Engineer: The target is dTDP-3-amino-3,6-dideoxy-alpha-D-glucopyranose N,N-dimethyltransferase from Streptomyces.

Target sequence: MAHSSATAGPQADYSGEIAELYDLVHQGKGKDYHREAADLAALVRRHSPKAASLLDVACGTGMHLRHLADSFGTVEGLELSADMLAIARRRNPDAVLHHGDMRDFSLGRRFSAVTCMFSSIGHLAGQAELDAALERFAAHVLPDGVVVVEPWWFPENFTPGYVAAGTVEAGGTTVTRVSHSSREGEATRIEVHYLVAGPDRGITHHEESHRITLFTREQYERAFTAAGLSVEFMPGGPSGRGLFTGLPGAKGETR

Starting minibinder: GEISFDYEEIEAMDYEELEDLLEDGYDLMEEDLSEEDEDTVMVMMIIAMLQMRDIAREERRRR

Structure prediction before any mutation:
């Protein structure tokens, strides 16, 4: 079983986290973590009313974990980035947090809910990796539990050529971000440039590029079904991309 | 605003100090901050993350 946990020194690129901070400033999403966690907890409870445990796959720095712990007796996280996980552990000292890869992890137990939110699943490269991740989620959900996945855009809902720009200023420092999203085969390519300017330092430039797979709805549903989960798609969700829910026991033909 | 930072101070930080700064920033984001203080915390955290990324990329090039 292959792991990507063998890192030496700092490994974080922080791309998603920087984008999230920009969105908070420019879209007025401050304190959305509490509401997002409460909405997810309510969704879990609709499918598993007595849910007592949750595994948050790709938990990042643990911003949602703190609020999810208000709703469940046991909340655990899984995160690939050792640096993000270190922050998550400091912020959530009572939570059990695992350094691991959503494609290939084994915790030796099952949860009432296994969740992978905020389109983290879109960083998987293709159907084989999507199938592997869903198989791992299914292996970690209780028979009466639920798997919840927030997808990236489906290909028909993605608008190539989208440009976003924003500037935030404080303490004499200006940070400007410009991004462009394009279609690259069966993925979104997001190109991002930052300019950081200050009176005594001049201007520095930073860039990043991200590939997020545009899985079709049918590809997601196939991965759920291959993992033995009965899948349903619900429009809406935290970012308007919808949510998949998967219930174990889809093959239980009696009862 | 009540919150401030010094960019030269952040530039001088090592990776562990930057991690501590990010932890403080995330804790501050959960408080009822003024809009000005929210902007300050966000700029501080963005700069710290970009610097940590530069450090991580430099260390990978040395390997």
């Amino acid at each position: 079983m292959a792991h990507s946990s063998a890192t030496a020194g700092p490994q974080a690129d922080y791309s998603g986290e920087i984008a999230e901070l920009y969105d908070l400033v420019h879209q007025g999403k401050g304190k959305d973590y509490h509401r997002e966690a409460a909405d997810l907890a309510a969704l879990v409870r609709r499918h598993s009313p007595k849910a007592a445990s949750l595994l948050d796959v790709a938990c990042g720095t643990g911003m949602h974990l703190r609020h999810l712990a208000d709703s469940f007796g046991t909340v655990e996280g899984l995160e690939l980035s050792a640096d993000m996980l270190a922050i998550a552990r400091r912020r959530n000292p009572d939570a059990v947090l695992h350094h691991g890869d959503m494609r290939d992890f084994s915790l030796g137990r099952r949860f009432s809910a296994v969740t992978c939110m905020f389109s983290s699943i879109g960083h998987l490269a293709g159907q084989a990796e999507l199938d592997a991740a869903l198989e791992r989620f299914a292996a970690h959900v209780l028979p009466d539990g639920v798997v919840v996945v927030e997808p990236w855009w489906f290909p028909e809902n993605f608008t190539p050529g989208y440009v976003a720009a924003g500037t935030v200023e404080a303490g004499g420092t200006t940070v400007t971000r410009v991004s462009h999203s394009s279609r690259e085969g069966e993925a979104t390519r997001i190109e991002v440039h930052y300019l950081v300017a200050g009176p005594d330092r001049g201007i520095t430039h930073h860039e990043e590029s991200h590939r997020i797979t545009l899985f079709t709805r049918e590809q997601y549903e196939r991965a759920f079904t291959a993992a033995g989960l009965s899948v349903e798609f619900m429009p809406g969700g935290p970012s308007g991309r919808g949510l998949f829910t998967g219930l174990p026991g889809a093959k239980g033909e009696t009862r | 605003g009540e919150i401030s930072f010094d960019y030269e101070e952040i530039e001088a930080m090592d990776y562990e100090e930057l991690e501590d700064l990010l932890e403080d920033g995330y804790d501050l984001m959960e408080e009822d901050l003024s809009e000005e203080d929210e902007d300050t915390v966000m700029v501080m955290m963005i700069i710290a993350m970009l610097q940590m990324r530069d450090i991580a990329r430099e260390e990978r090039r040395r390997r």

Analyst: Every structure and effect on binding here comes from computation, not experiment.

Engineer: What does Glu23Val+Met49Ile+Ala56Glu do to the starting binder?

Analyst: It is predicted to strengthen binding and becomes the running best. Val23 gives up a salt bridge to target Arg90 but adds packing against Ile87. Ile49 keeps methionine's contacts with target Glu17, Ile18 and Leu21 and adds Tyr14. That extra packing may outweigh placing Glu56 near the target's like-charged Asp83.

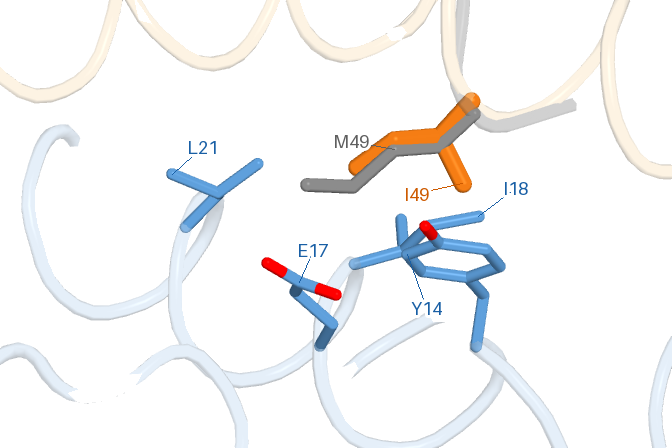
Met49Ile beside target Tyr14, Glu17, Ile18 and Leu21, with the old side chain gray, the new orange and the target blue. Each close-up shows one of several predicted models, with close polar atoms joined by dashes; some don't hold up in repeat predictions, and the text doesn't count them.

Engineer: And Glu31Lys+Asp39Gly on top of that?

Analyst: The pair is predicted to weaken binding sharply, and no reliable pose emerges. Binder Glu31 has no steady contact to lose, whereas Asp39 rests on target Val168. Glycine removes that side chain and may loosen the binder's third helix.

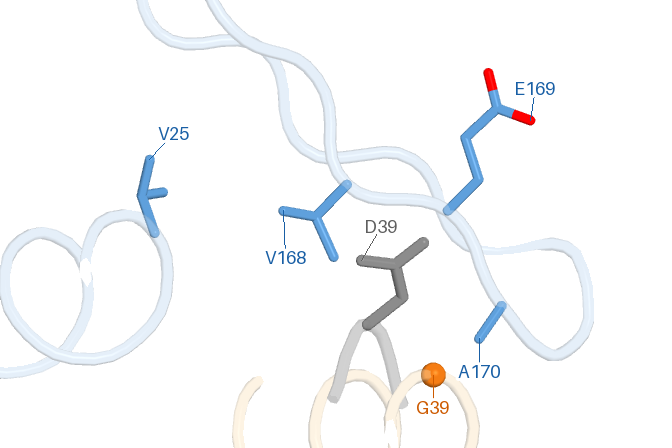
Asp39Gly with target Val25, Val168, Glu169 and Ala170.

Engineer: How does Thr40Asn+Leu50Gln compare with the running best?

Analyst: It is predicted to diminish binding. Asn40 sits more closely against target Ala170, but Gln50 trades leucine's contacts with target Ile18 and His206 for Val196. A polar amide probably suits this largely nonpolar patch poorly. Binder Arg53 also loses its salt bridge to target Glu208.

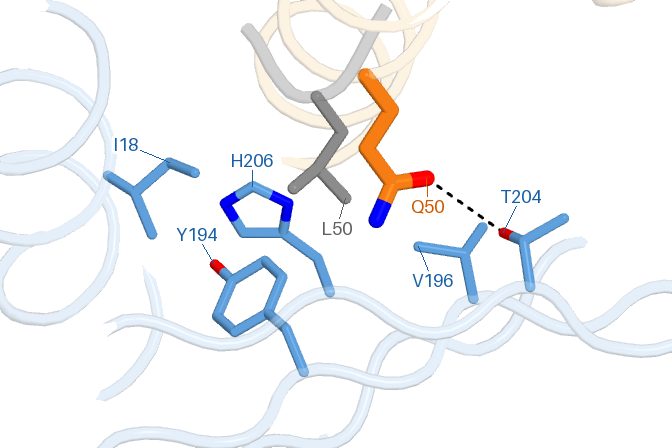
Leu50Gln among target Ile18, Tyr194, Val196 and His206.

Engineer: What about Leu28Phe+Glu30Asp+Arg57Ile?

Analyst: These are predicted to destabilize the complex severely, leaving its arrangement uncertain. Of the replaced residues, only Glu30 has steady partners, a hydrogen bond to target His67 and a salt bridge to Arg91. Aspartate keeps the charge but may be too short to reach them.

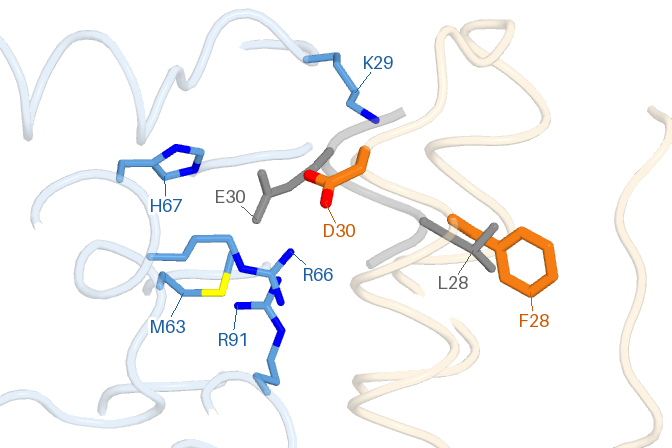
Glu30Asp and Leu28Phe laid onto the earlier pose, near target Arg66, His67 and Arg91.

Engineer: And Tyr26Gln+Glu30Gln+Val43His+Met45Leu?

Analyst: This variant is predicted to be very harmful, with no trustworthy pose. In the running best, Tyr26 lies against target Thr61, Met63, Ile87 and Arg91, Val43 against the strands around Val168 and Val175, and Met45 against Leu21. Losing the ring, neutralizing Glu30 and putting histidine at a snug valine site could each contribute.

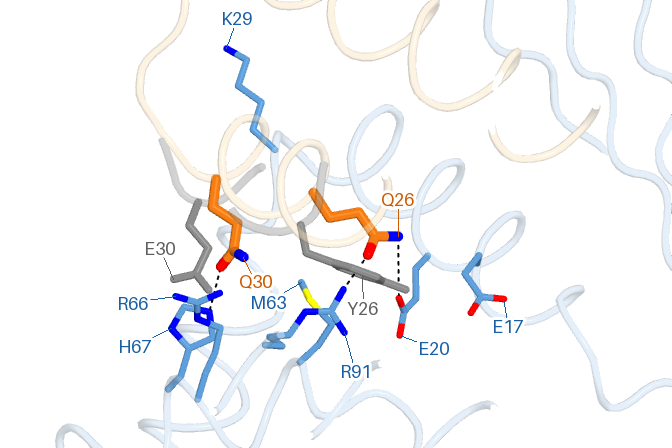
Tyr26Gln and Glu30Gln with target Glu20, Met63, Arg66, His67 and Arg91.

Engineer: What happens with Met29Leu+Leu50Phe?

Analyst: The pair is predicted to boost binding and becomes the running best. Phe50 retains target Ile18 and His206 and also reaches Tyr194 and Val196, as a broad nonpolar ring can. Leu29 loses methionine's contact with target Leu24 and only grazes Leu21, so Phe50 seems the likelier source of the gain.

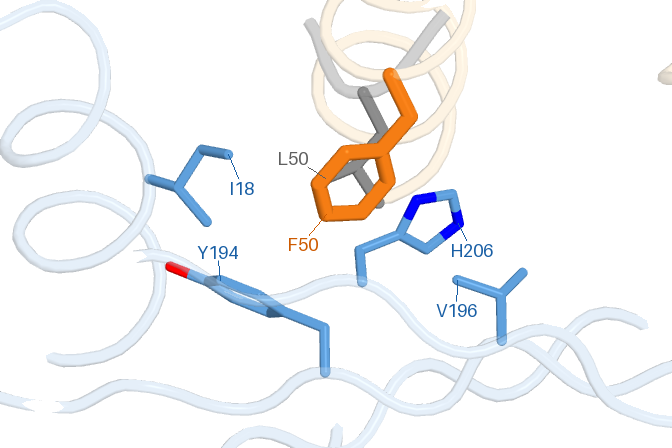
Leu50Phe among target Ile18, Tyr194, Val196 and His206.

Engineer: How does Asp6Glu+Met42Glu+Ile47Leu+Gln51Phe fare from there?

Analyst: It is predicted to stabilize the complex, and all four carry into the new running best. Glu42 gives up methionine's packing on target Leu21 and Tyr22, keeps Val25 and hydrogen-bonds to His26. Leu47 settles against target Thr173, which isoleucine only brushes. Binder Tyr26 also gains a hydrogen bond to target Glu20. Positions 6 and 51 make no steady contact before or after.

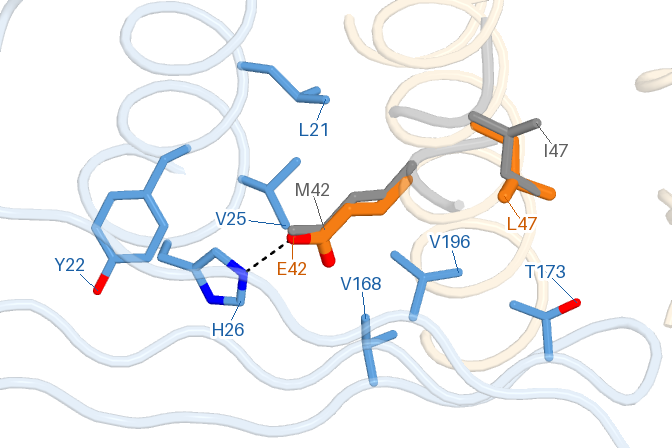
Met42Glu and Ile47Leu with target Leu21, Tyr22, Val25, His26 and Thr173.

Engineer: What does Thr40Phe+Glu42Val+Ile49Trp do?

Analyst: It is predicted to diminish binding greatly. Trp49 extends beyond target Glu17 and Ile18 to Asp83 and Ile87, but Val42 cannot hydrogen-bond to target His26. Phe40 takes up target Ala170 and Gly171 while binder Phe5 loses both, so the added bulk may just displace existing packing.

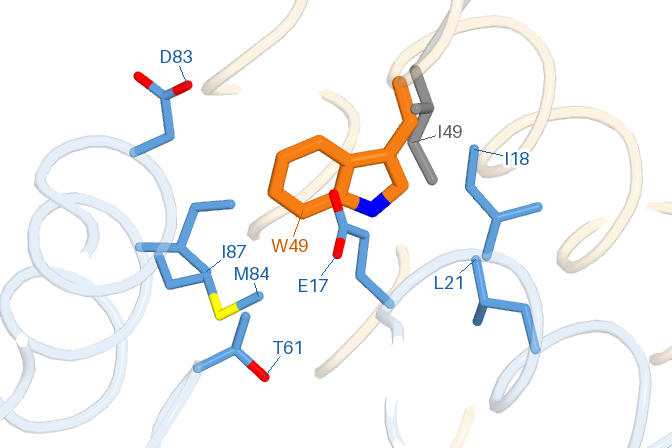
Ile49Trp with target Glu17, Ile18, Asp83 and Ile87.

Engineer: And Val23Ile+Phe50Tyr+Arg53Gln?

Analyst: Together they are predicted to weaken binding substantially, and the binder shifts. Tyr50 leaves phenylalanine's patch for target Thr204 and a hydrogen bond to Arg201, perhaps because its hydroxyl needs a polar partner. Gln53 exchanges the salt bridge with target Glu208 for contacts with Ile18 and Tyr22, and Ile23 swaps target Ile87 for Arg91.

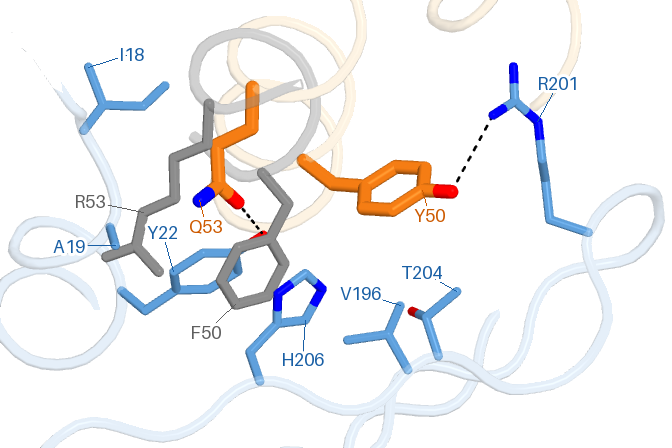
Arg53Gln and Phe50Tyr with target Ile18, Tyr22, Arg201 and Thr204.

Engineer: What about Val23Glu+Glu30Leu+Glu38Gln?

Analyst: That combination is predicted to be strongly harmful. Glu23 regains its salt bridge to target Arg90 but loses Ile87. Leu30 still touches target Met63, yet forfeits salt bridges to Arg66 and Arg91 and the hydrogen bond to His67. Gln38 loses a salt bridge to target Lys29. Removing these two acids from positive surroundings plausibly costs more than Glu23 returns.

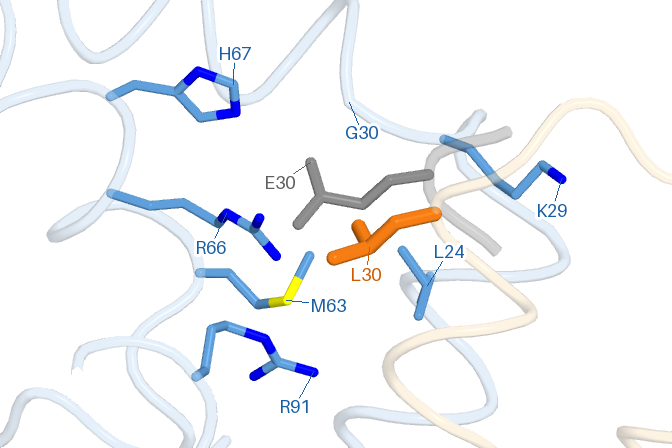
Glu30Leu with target Met63, Arg66, His67 and Arg91.

Engineer: How does Tyr26Phe+Ile49Met turn out?

Analyst: It is predicted to destabilize the complex considerably. Phe26 preserves the ring's packing but has no hydroxyl for target Glu20. Met49 moves off target Glu17 toward Leu21 and Val25, while binder Met45 loses Leu21 and binder Glu38 loses its salt bridge. Either mutation could be responsible.

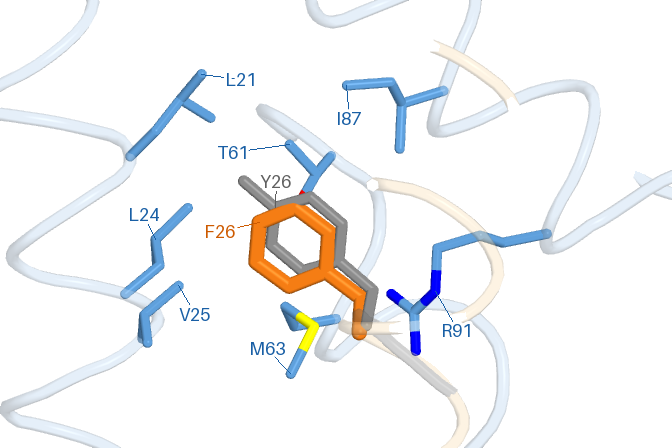
Tyr26Phe among target Leu24, Thr61, Met63, Ile87 and Arg91.

Engineer: And Tyr7Phe+Tyr26Phe+Glu30Phe+Ile49Met?

Analyst: These are predicted to weaken binding drastically, without a dependable pose. Beyond the previous pair, they remove the hydroxyl from Tyr7, which hydrogen-bonds to target Arg201, and Glu30's charge beside target Arg66 and Arg91. That pair already fares poorly, so the additions cannot be judged separately.

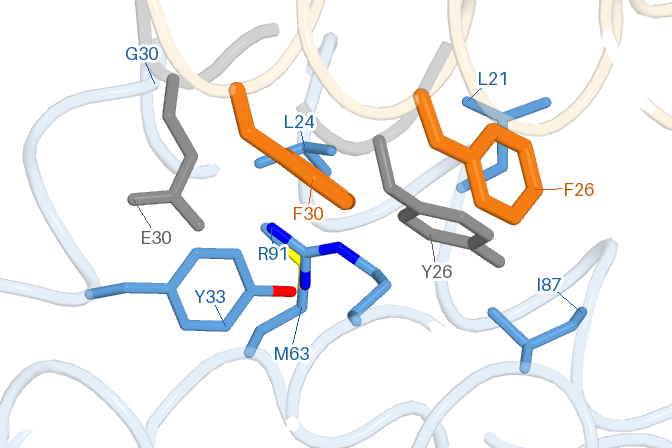
Tyr26Phe and Glu30Phe laid onto the earlier pose, near target Leu24, Met63, Ile87 and Arg91.

Engineer: What comes of Phe5Asn+Leu29Glu+Glu42Lys+Phe51Val?

Analyst: The set is predicted to diminish binding steeply, and its placement is unresolved. In the running best, Phe5 covers target Ala170 and Gly171, and Leu29 meets target Leu24 and Val25. Polar replacements probably suit those surfaces poorly. Lys42 also reverses the charge beside target His26, while Phe51 has no steady contact to lose.

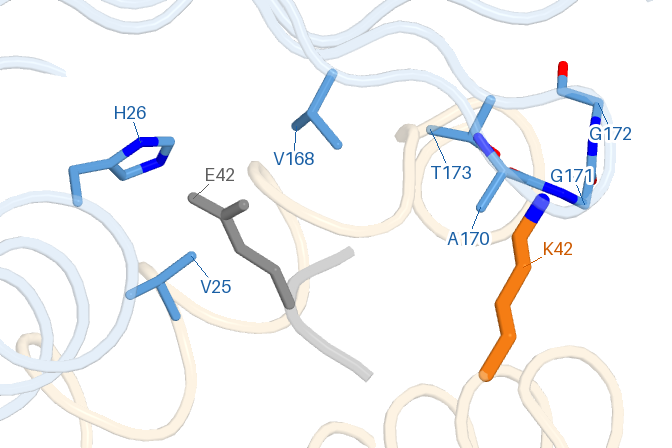
Glu42Lys laid onto the earlier pose, near target Val25 and His26.

Engineer: And Glu19Trp+Glu38Trp+Leu47Ser+Arg53Met?

Analyst: This is predicted to be highly harmful, again with no credible pose. It removes the charges that pair binder Glu19 with target Arg90, Glu38 with target Lys29, and Arg53 with target Glu208. Serine also offers less surface than leucine to target Thr173. Which loss matters most is unclear.

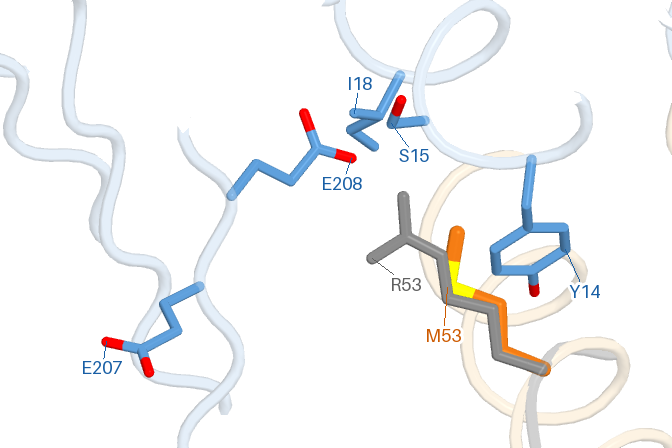
Arg53Met laid onto the earlier pose, near target Ile18, Glu207 and Glu208.

Engineer: What does Ile49Leu+Phe50Leu do?

Analyst: It is predicted to weaken binding. Leu49 keeps target Glu17 and Ile18, but Leu50 holds only Ile18 and His206, losing Tyr194 and Val196. Binder Tyr26 also loses its hydrogen bond to target Glu20. The result fits a preference for phenylalanine at 50, though neither mutation is isolated.

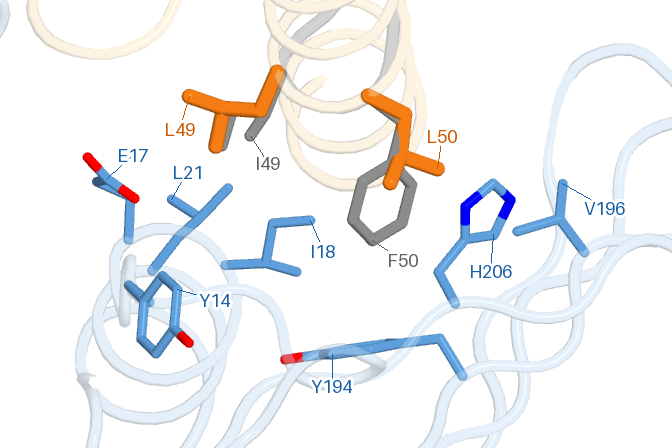
Phe50Leu and Ile49Leu with target Glu17, Ile18, Tyr194, Val196 and His206.

Engineer: Which design is best overall?

Analyst: The one carrying Asp6Glu+Glu23Val+Met29Leu+Met42Glu+Ile47Leu+Met49Ile+Leu50Phe+Gln51Phe+Ala56Glu. It is predicted to bind far more strongly than the start, with a confidently modelled interface.

Final sequence: GEISFEYEEIEAMDYEELEDLLVDGYDLLEEDLSEEDEDTVEVMMILAIFFMRDIEREERRRR

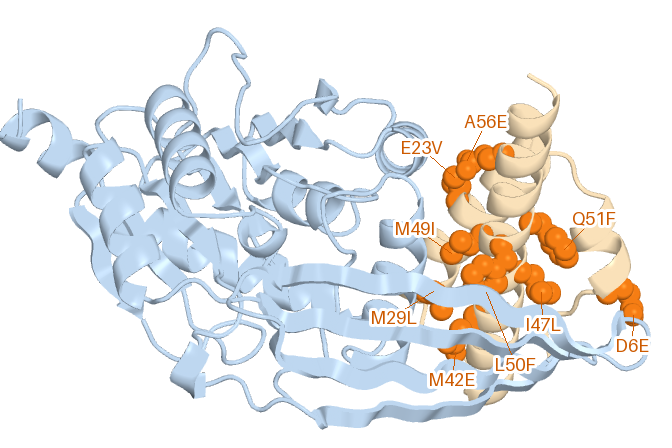
The final complex, with the target pale blue, the binder pale orange and side chains that differ from the start as orange spheres.

Engineer: What does this target want from a binder?

Analyst: Mutations always come in groups here, so individual preferences are inferences. On the binder's second helix, the predictions favor Tyr26, with its ring against target Met63 and Ile87 and its hydroxyl toward Glu20. Around it they favor nonpolar residues at 23 and 29, and acids at 19, 20, 27 and 30 facing target Arg66, Arg90 and Arg91.

On the third helix, they favor Phe50 against target Ile18, Tyr194, Val196 and His206, with aliphatic Val43, Ile46, Leu47 and Ile49 packing nearby. Binder Glu38, Glu42 and Arg53 supply polar partners for target Lys29, His26 and Glu208, while binder Phe5 and Tyr7 reach target Ala170 and Arg201.

The predictions disfavor variants that shorten or neutralize Glu30, strip Tyr26's hydroxyl, make position 50 smaller or more polar, add bulk at 40 and 49, or put glycine at 39.